User: The target is UPF0102 protein C7438_1353, from Bacillota. Its site spans helices, strands and loops, with many arginines set among acidic and hydrophobic residues. The binder is an antibody Fv, numbered sequentially along each chain.

Target: MRAFETGRLGEALARRYLEERGYRIVGQNIRFRFGEIDLVATRDDYLVFVEVKTRRREGNFGTGREAVTPRKSSRLVRLAQAYVLRYGCDGRRIRFDVIEVVLDVRRRKARVLHLPNAFEM

Starting design: VH: EVQLVQSGAEVKKPGESLKISCKGSGYIFTSNPIGWVRQMPGKGLEWMGIIDIKFDDTRYSPSFQGQVTISADKSITTAYLQWSSLKASDTAMYYCAREGWINYVDTYDLWGQGTLVTVSS VL: DIVMTQTPLSSPVTLGQPASISCRSSQSLVDSEGYTYLSWLQQRPGQPPRLLIYEASNRFSGVPDRFSGSGAGTDFTLKISRVEAEDVGVYYCMQLDEEPYTFGGGTKVEIK

Predicted complex (target, then binder):
Amino acid sequence: MRAFETGRLGEALARRYLEERGYRIVGQNIRFRFGEIDLVATRDDYLVFVEVKTRRREGNFGTGREAVTPRKSSRLVRLAQAYVLRYGCDGRRIRFDVIEVVLDVRRRKARVLHLPNAFEM
Amino acid sequence: EVQLVQSGAEVKKPGESLKISCKGSGYIFTSNPIGWVRQMPGKGLEWMGIIDIKFDDTRYSPSFQGQVTISADKSITTAYLQWSSLKASDTAMYYCAREGWINYVDTYDLWGQGTLVTVSS
Amino acid sequence: DIVMTQTPLSSPVTLGQPASISCRSSQSLVDSEGYTYLSWLQQRPGQPPRLLIYEASNRFSGVPDRFSGSGAGTDFTLKISRVEAEDVGVYYCMQLDEEPYTFGGGTKVEIK
């Protein structure tokens, strides 16, 4: 599977994961001149900006064991600020989440790891 | 509470059809595949197949391909194992198990109580 | 298919003494990313299997610390440091590296 198709599949799976857990997706692939927000979701009093990291687990190539860890992302923070300026936040609190999607090609499976509140502004 | 609850014991004659059930509760049913495992009287465990419920992707052990049908109904969080025509050699205990994902590794972390199927003239 | 070979077939043990169960796979269960797809299951008399150990050496939640797993590649060991009456049952290794998933033949632990 090509990297572009892998990324789009990963985002679709991340969206489904959130919807199954009561999130409402209010934006997907929201573009600004300086970047793109993968997913924007709401649940309760939160407006959530989601970065989706997709990787393939293959027998031929591996990156070794890699855990999803919180990392500050100034780019996503700036994109969220631009989003709020354009669309508002409806009084909601801002949250940044990371979702890792692991596509296990050999075992024909997809697994999702959700890290809520992965970093702060 | 997280559990798999299977349908009750069955006594059947050769040639009859049968569909047994495995109801998942206490977790998001579509997040995990469900596998089926046979244990013949006094024998060990045999993997029959698996359904990845999210994608409706069903895979079988070669030993059971064409012998049974694995399916699921998401709306009632239930997986099924069925035979169109039972044989005496199908007499066994049948378990369903959830394929969990723990620290990036698949494992069967949750098991149903079992369904005893007895097939005799 | 990956063949899983368990020894011994039966392990009669004096109460309070250790038990050791061996499992060997016909090929490595370690993937290219370093994950090991070996689990140990316990089946008490009249009960379904339950998970004891995942990824060769990690105790599952609620499993007593007298159970330990070790090994890598193709050779794996489950140890019970002090066998208790409730440990009577059949123990299976299971590989989840490659479909069809396969089990060892089982090891019956019983009190002498």

How are substitutions judged?

Expert: A model assesses each interface, so all structures and outcomes are computed rather than measured. Each variant is compared with the baseline, the best design so far.

User: What does VH D52→S do?

Expert: It ranks far lower and is set aside. In CDR-H2, D52 only grazes target R108, yet with serine the model finds no reliable way to dock the antibody. So slight a contact does not explain so large a loss.

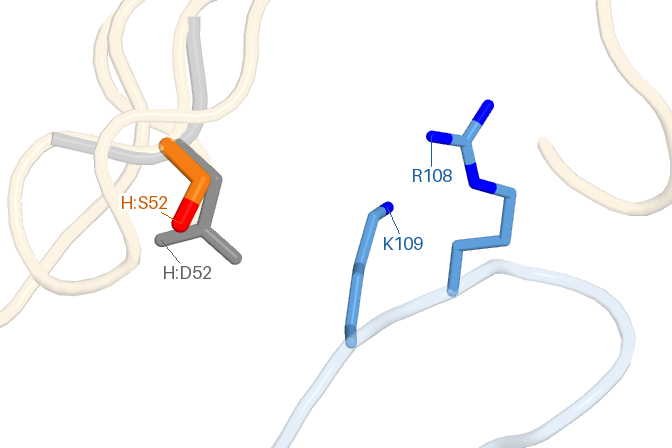
VH D52→S, laid onto the earlier pose near target R108 and K109, with the old side chain gray, the new one orange and target residues blue. These views use one predicted model apiece and draw its polar contacts as dashes; the text counts only contacts that most of the models share.

User: What about VL E33→T, in CDR-L1?

Expert: This variant is a better predicted binder and becomes the baseline. The glutamate forms salt bridges with target R55 and R57, rests against R57 and shares a backbone hydrogen bond with R65. Threonine retains only the packing against R57. The contacts leave the gain unexplained, but they show that a modelled salt bridge can be dispensable.

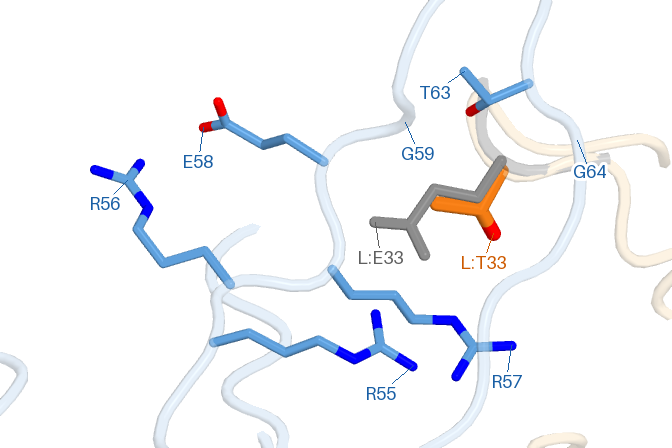
VL E33→T, with target R55, R57, E58 and G64.

User: And VL T33→K at the same position?

Expert: The modelled interface deteriorates sharply, so threonine stays. T33 lies against target R57, whereas the lysine variant has no dependable placement. A long, positive side chain may be unwelcome beside that arginine.

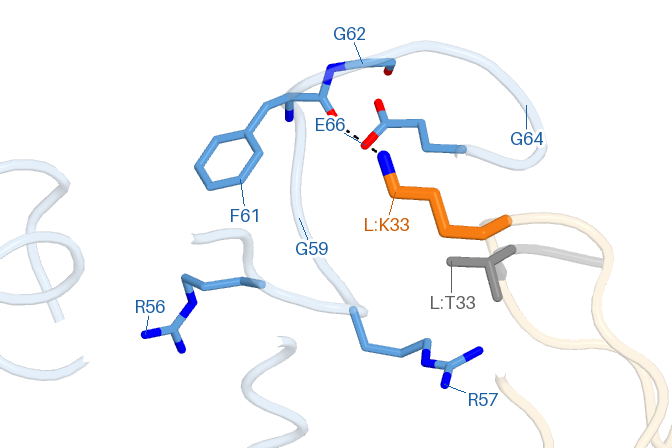
VL T33→K, with target R56, R57, G59 and E66.

User: How does VH E99→W fare?

Expert: By the model, it is far less likely to bind, and E99 is kept. This CDR-H3 glutamate makes a salt bridge with target K109 and a backbone hydrogen bond to R111. With tryptophan, no convincing complex emerges. Lost charge pairing, added bulk or both could be responsible.

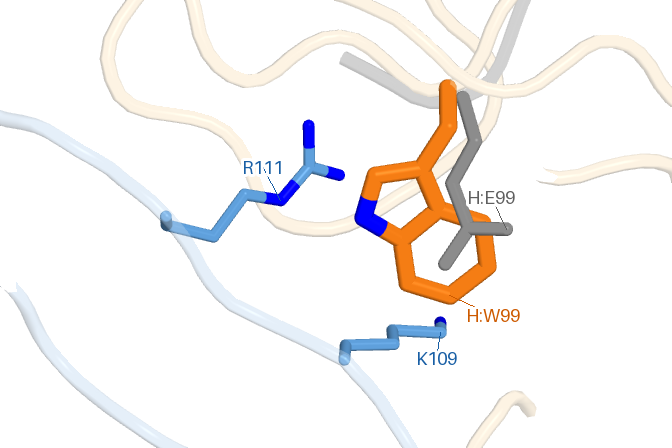
VH E99→W, laid onto the earlier pose beside target K109 and R111.

User: What happens with VL D97→S?

Expert: It is expected to reduce affinity greatly and is not carried forward. From CDR-L3, D97 holds target R106 and R107 through salt bridges and backbone hydrogen bonds. The serine variant cannot be placed with confidence. Serine offers the same backbone groups, so the missing carboxylate is the likelier cause.

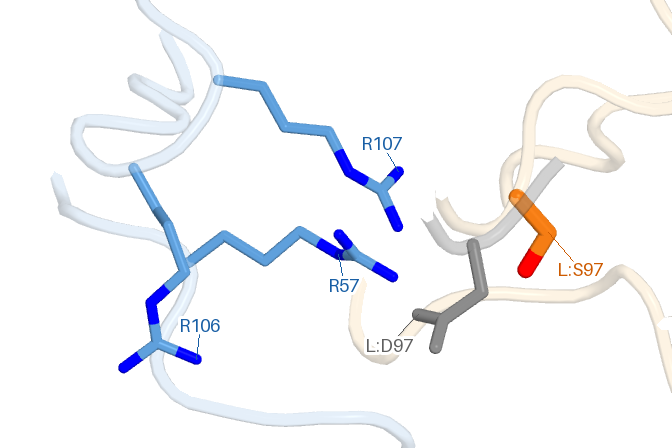
VL D97→S, with target R57, R106 and R107.

User: And VH Y104→D, in CDR-H3?

Expert: That gives a much poorer predicted binder, leaving the baseline unchanged. The tyrosine sits against target A67, E100 and V102, hydrogen-bonds to E100 and makes a backbone hydrogen bond to R57. With aspartate, the binding arrangement is uncertain. A short acid probably suits neither the hydrophobic patch nor the negative charge of target E100.

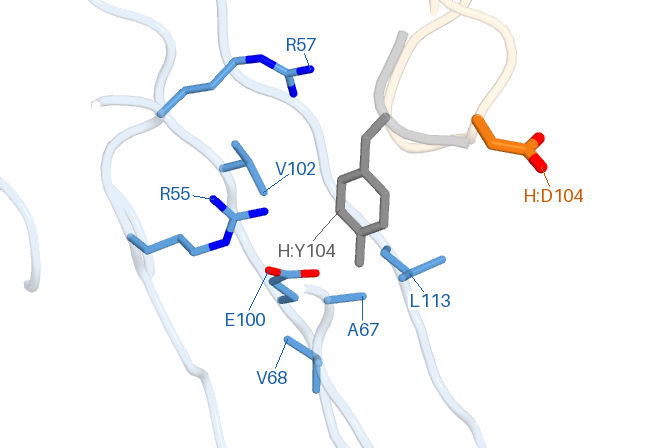
VH Y104→D, laid onto the earlier pose among target R57, A67, E100 and V102.

User: What does VH K54→F do?

Expert: The modelled interface improves, and F54 joins VL T33 in the baseline. The CDR-H2 lysine only brushes target L13, R16 and E20. Phenylalanine settles against L13 and R16, with a backbone hydrogen bond to R16. Its ring plausibly suits the leucine and the arginine's hydrocarbon stem, without adding positive charge. Elsewhere, VH S31 and N32 gain hydrogen bonds to target R111, while VL T33 leaves target R57 and VL D31 approaches the like charge of target E58.

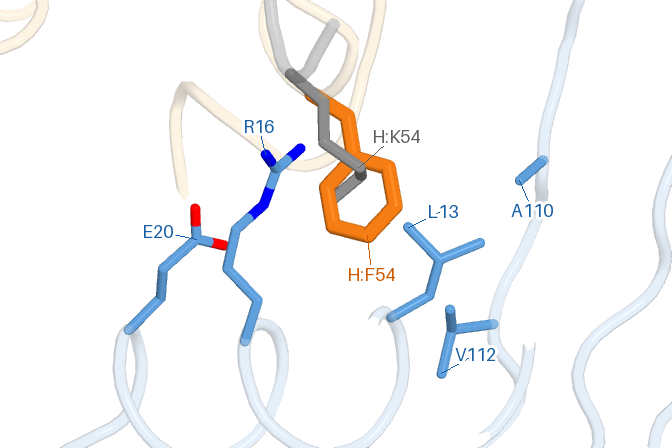
VH K54→F, with target L13, R16, E20 and V112.

User: How about VL E98→Y?

Expert: It ranks about the same, so the baseline keeps E98. That CDR-L3 glutamate has no stable target contact in the baseline, while tyrosine leans on target R106. VH T30 gains packing with target E20, but VH N32 loses its bond to target R111 and VL T33 its contact with target G64. An added contact need not bring a net gain.

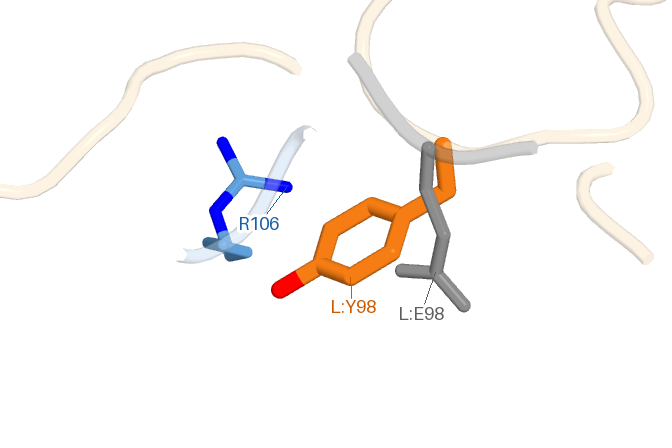
VL E98→Y, beside target R106.

User: What does VH Y104→D do now that VH F54 is present?

Expert: It again ranks far lower, and tyrosine stays. This time there is a structure to read. Aspartate keeps the backbone bond to target R57 but loses the packing against A67, E100 and V102 and the hydrogen bonds to E100 and the V68 backbone. VH S31, N32 and E99 also lose hydrogen bonds to target R111, suggesting that the disturbance spreads.

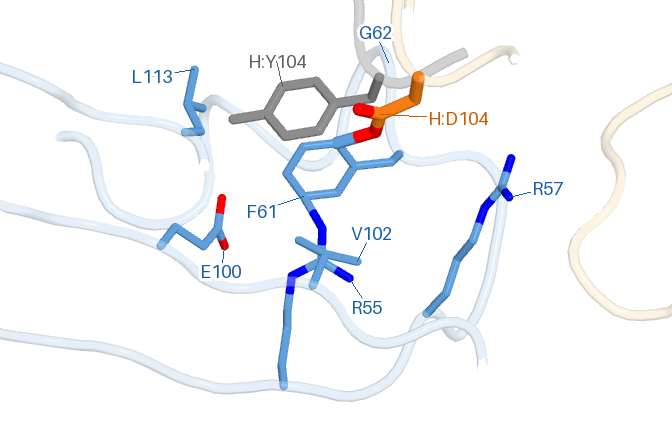
VH Y104→D, with target R57, E100, V102 and L113.

User: And VL D31→W, in CDR-L1?

Expert: Predicted binding is much poorer, so the substitution is dropped. D31 forms a salt bridge with target R57 and lies against E58, despite their like charges. Tryptophan instead touches target R106 as the antibody shifts, and the same VH bonds to target R111 disappear. The salt bridge may matter more than any repulsion from E58, although the ring's size could also be the problem.

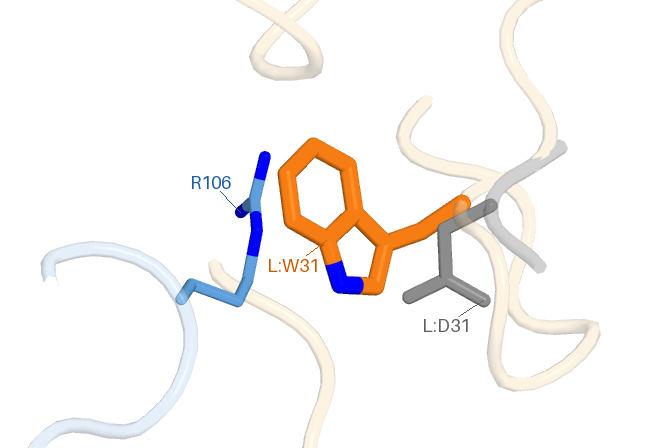
VL D31→W near target R106, with the old binder laid onto the new pose.

User: What comes of VH T30→Y?

Expert: The model makes this variant far less likely to bind, and T30 remains. In CDR-H1, threonine hydrogen-bonds to target E20; with tyrosine, no trustworthy pose appears. Both carry a hydroxyl, but tyrosine holds it much farther out, perhaps too far to fit against this helix.

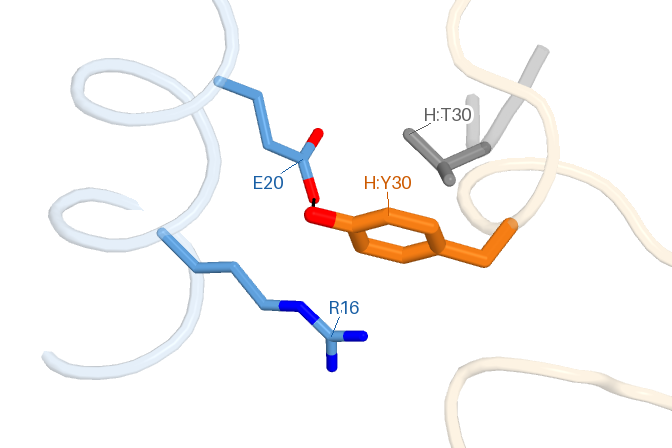
VH T30→Y, with target R16 and E20.

User: What about VH D106→E, in CDR-H3?

Expert: The modelled interface deteriorates severely, so aspartate is retained. D106 forms salt bridges with target K109 and R111, although target D104 is close. Glutamate pairs with target R107 instead and merely rests against K109. New contacts arise from VH P33 and VL L96, but VH S31 and N32 lose their bonds to target R111. With charge unchanged, side-chain reach seems to be what counts.

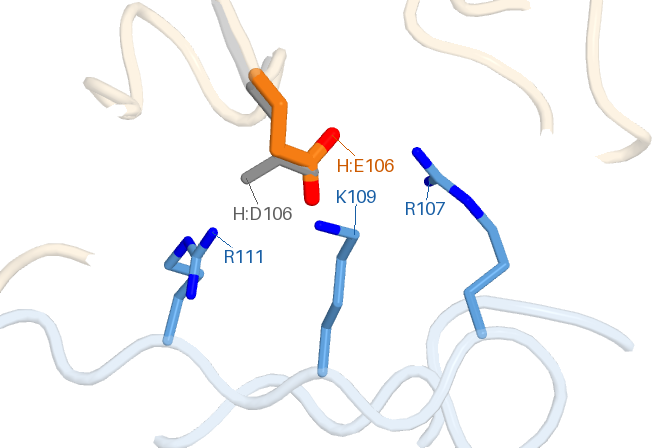
VH D106→E, with target R107, K109 and R111.

User: How does VL T33→D fare?

Expert: A large drop in affinity is expected, and the baseline stands. T33 now nestles against target E58 and G64, while the aspartate variant has no reliable docking. Repulsion from E58 is possible. Glutamate, lysine and aspartate each trail threonine, which suggests that a small, neutral residue suits this loop of mixed charge.

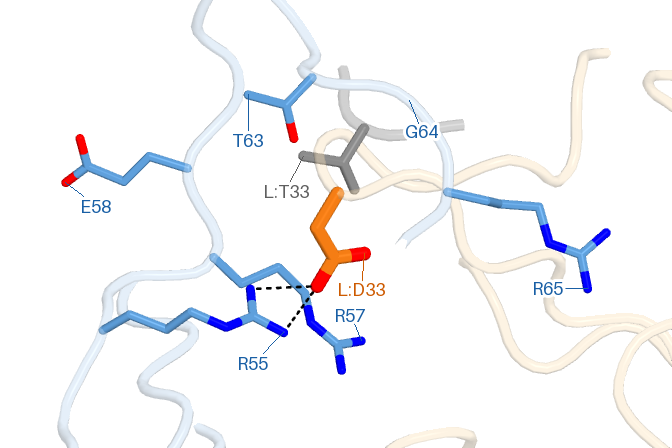
VL T33→D, with target R57, E58, G64 and R65.

User: And VH Y104→G?

Expert: It is a poorer predicted binder, so Y104 stays. Glycine preserves the backbone bond to target R57 but none of tyrosine's other contacts, and VH S31, N32 and E99 lose their bonds to target R111. The setback is smaller than with aspartate, consistent with one cost for removing the ring and another for placing an acid near target E100.

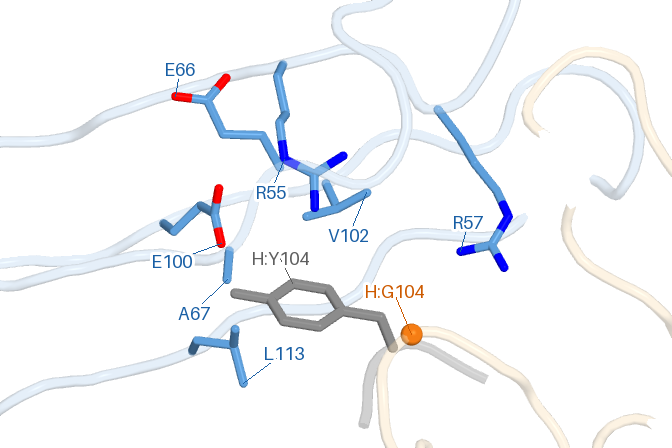
VH Y104→G, with target R57, A67, E100 and V102.

User: What does VH F55→L do?

Expert: This substitution is expected to enhance affinity and enters the baseline. In CDR-H2, leucine touches the same target residues as phenylalanine: L13, K109 and A110. The difference appears next door, where VH F54 now reaches target V112. A smaller hydrophobic residue may let its neighbour seat more fully.

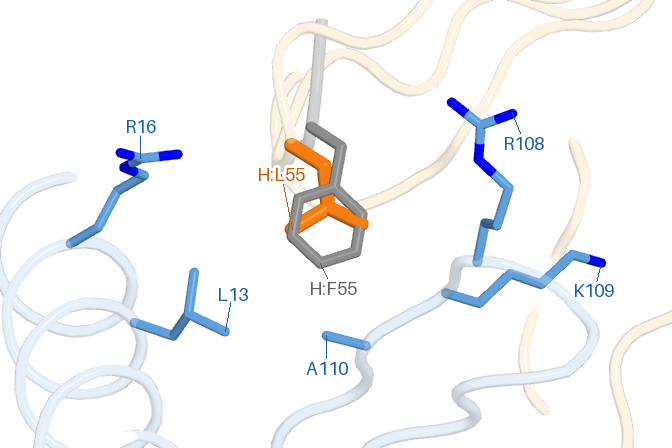
VH F55→L, with target L13, K109 and A110.

User: And VL S32→Y, in CDR-L1?

Expert: It ranks far lower and is not adopted. Serine hydrogen-bonds to target E58 through both backbone and side chain. Tyrosine trades those bonds for packing against target R57, E58 and G59, while VH S31, N32 and E99 lose their bonds to target R111. The larger ring may disturb how the antibody sits across the site.

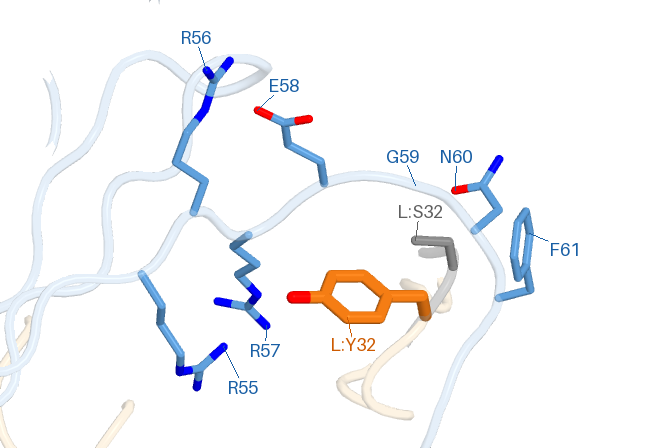
VL S32→Y, with target R57, E58 and G59.

User: Which design is best overall?

Expert: The one carrying VL E33→T, VH K54→F and VH F55→L. It ranks far higher than the start, and its interface is predicted with confidence.

Final design: VH: EVQLVQSGAEVKKPGESLKISCKGSGYIFTSNPIGWVRQMPGKGLEWMGIIDIFLDDTRYSPSFQGQVTISADKSITTAYLQWSSLKASDTAMYYCAREGWINYVDTYDLWGQGTLVTVSS VL: DIVMTQTPLSSPVTLGQPASISCRSSQSLVDSTGYTYLSWLQQRPGQPPRLLIYEASNRFSGVPDRFSGSGAGTDFTLKISRVEAEDVGVYYCMQLDEEPYTFGGGTKVEIK

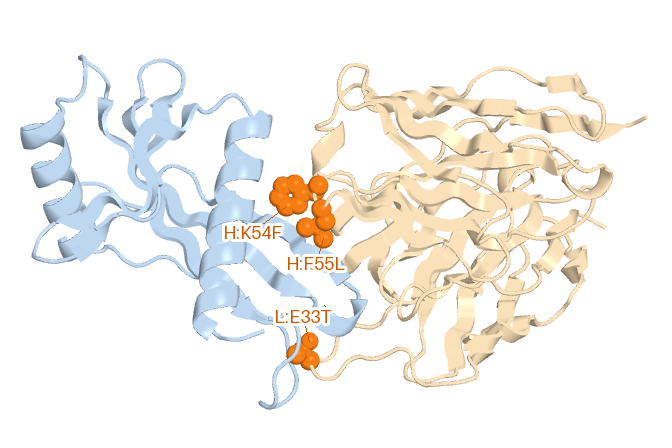
The whole final complex, with the target pale blue, the binder pale orange and side chains that differ from the start as orange spheres.

User: What does this target want from a binder?

Expert: The predictions favor precisely placed acids facing its basic residues: VH E99 at target K109, VH D106 at target K109 and R111, VL D97 at target R106 and R107, and VL D31 at target R57 and R107. They also favor keeping VH D52, for reasons the contacts do not reveal.

Around target L13, A110 and V112, they prefer hydrophobic side chains, with phenylalanine at VH 54 and leucine at VH 55. At VH 104 they favor tyrosine, whose ring covers target A67 and V102 while its hydroxyl can bond to E100. Small polar residues suit VH 30, facing target E20, and VL 32 and 33, facing target E58.

The predictions argue against large aromatics at VH 30, VH 99, VL 31 or VL 32, either charge at VL 33, removing the ring at VH 104, and lengthening the acid at VH 106 by even one carbon.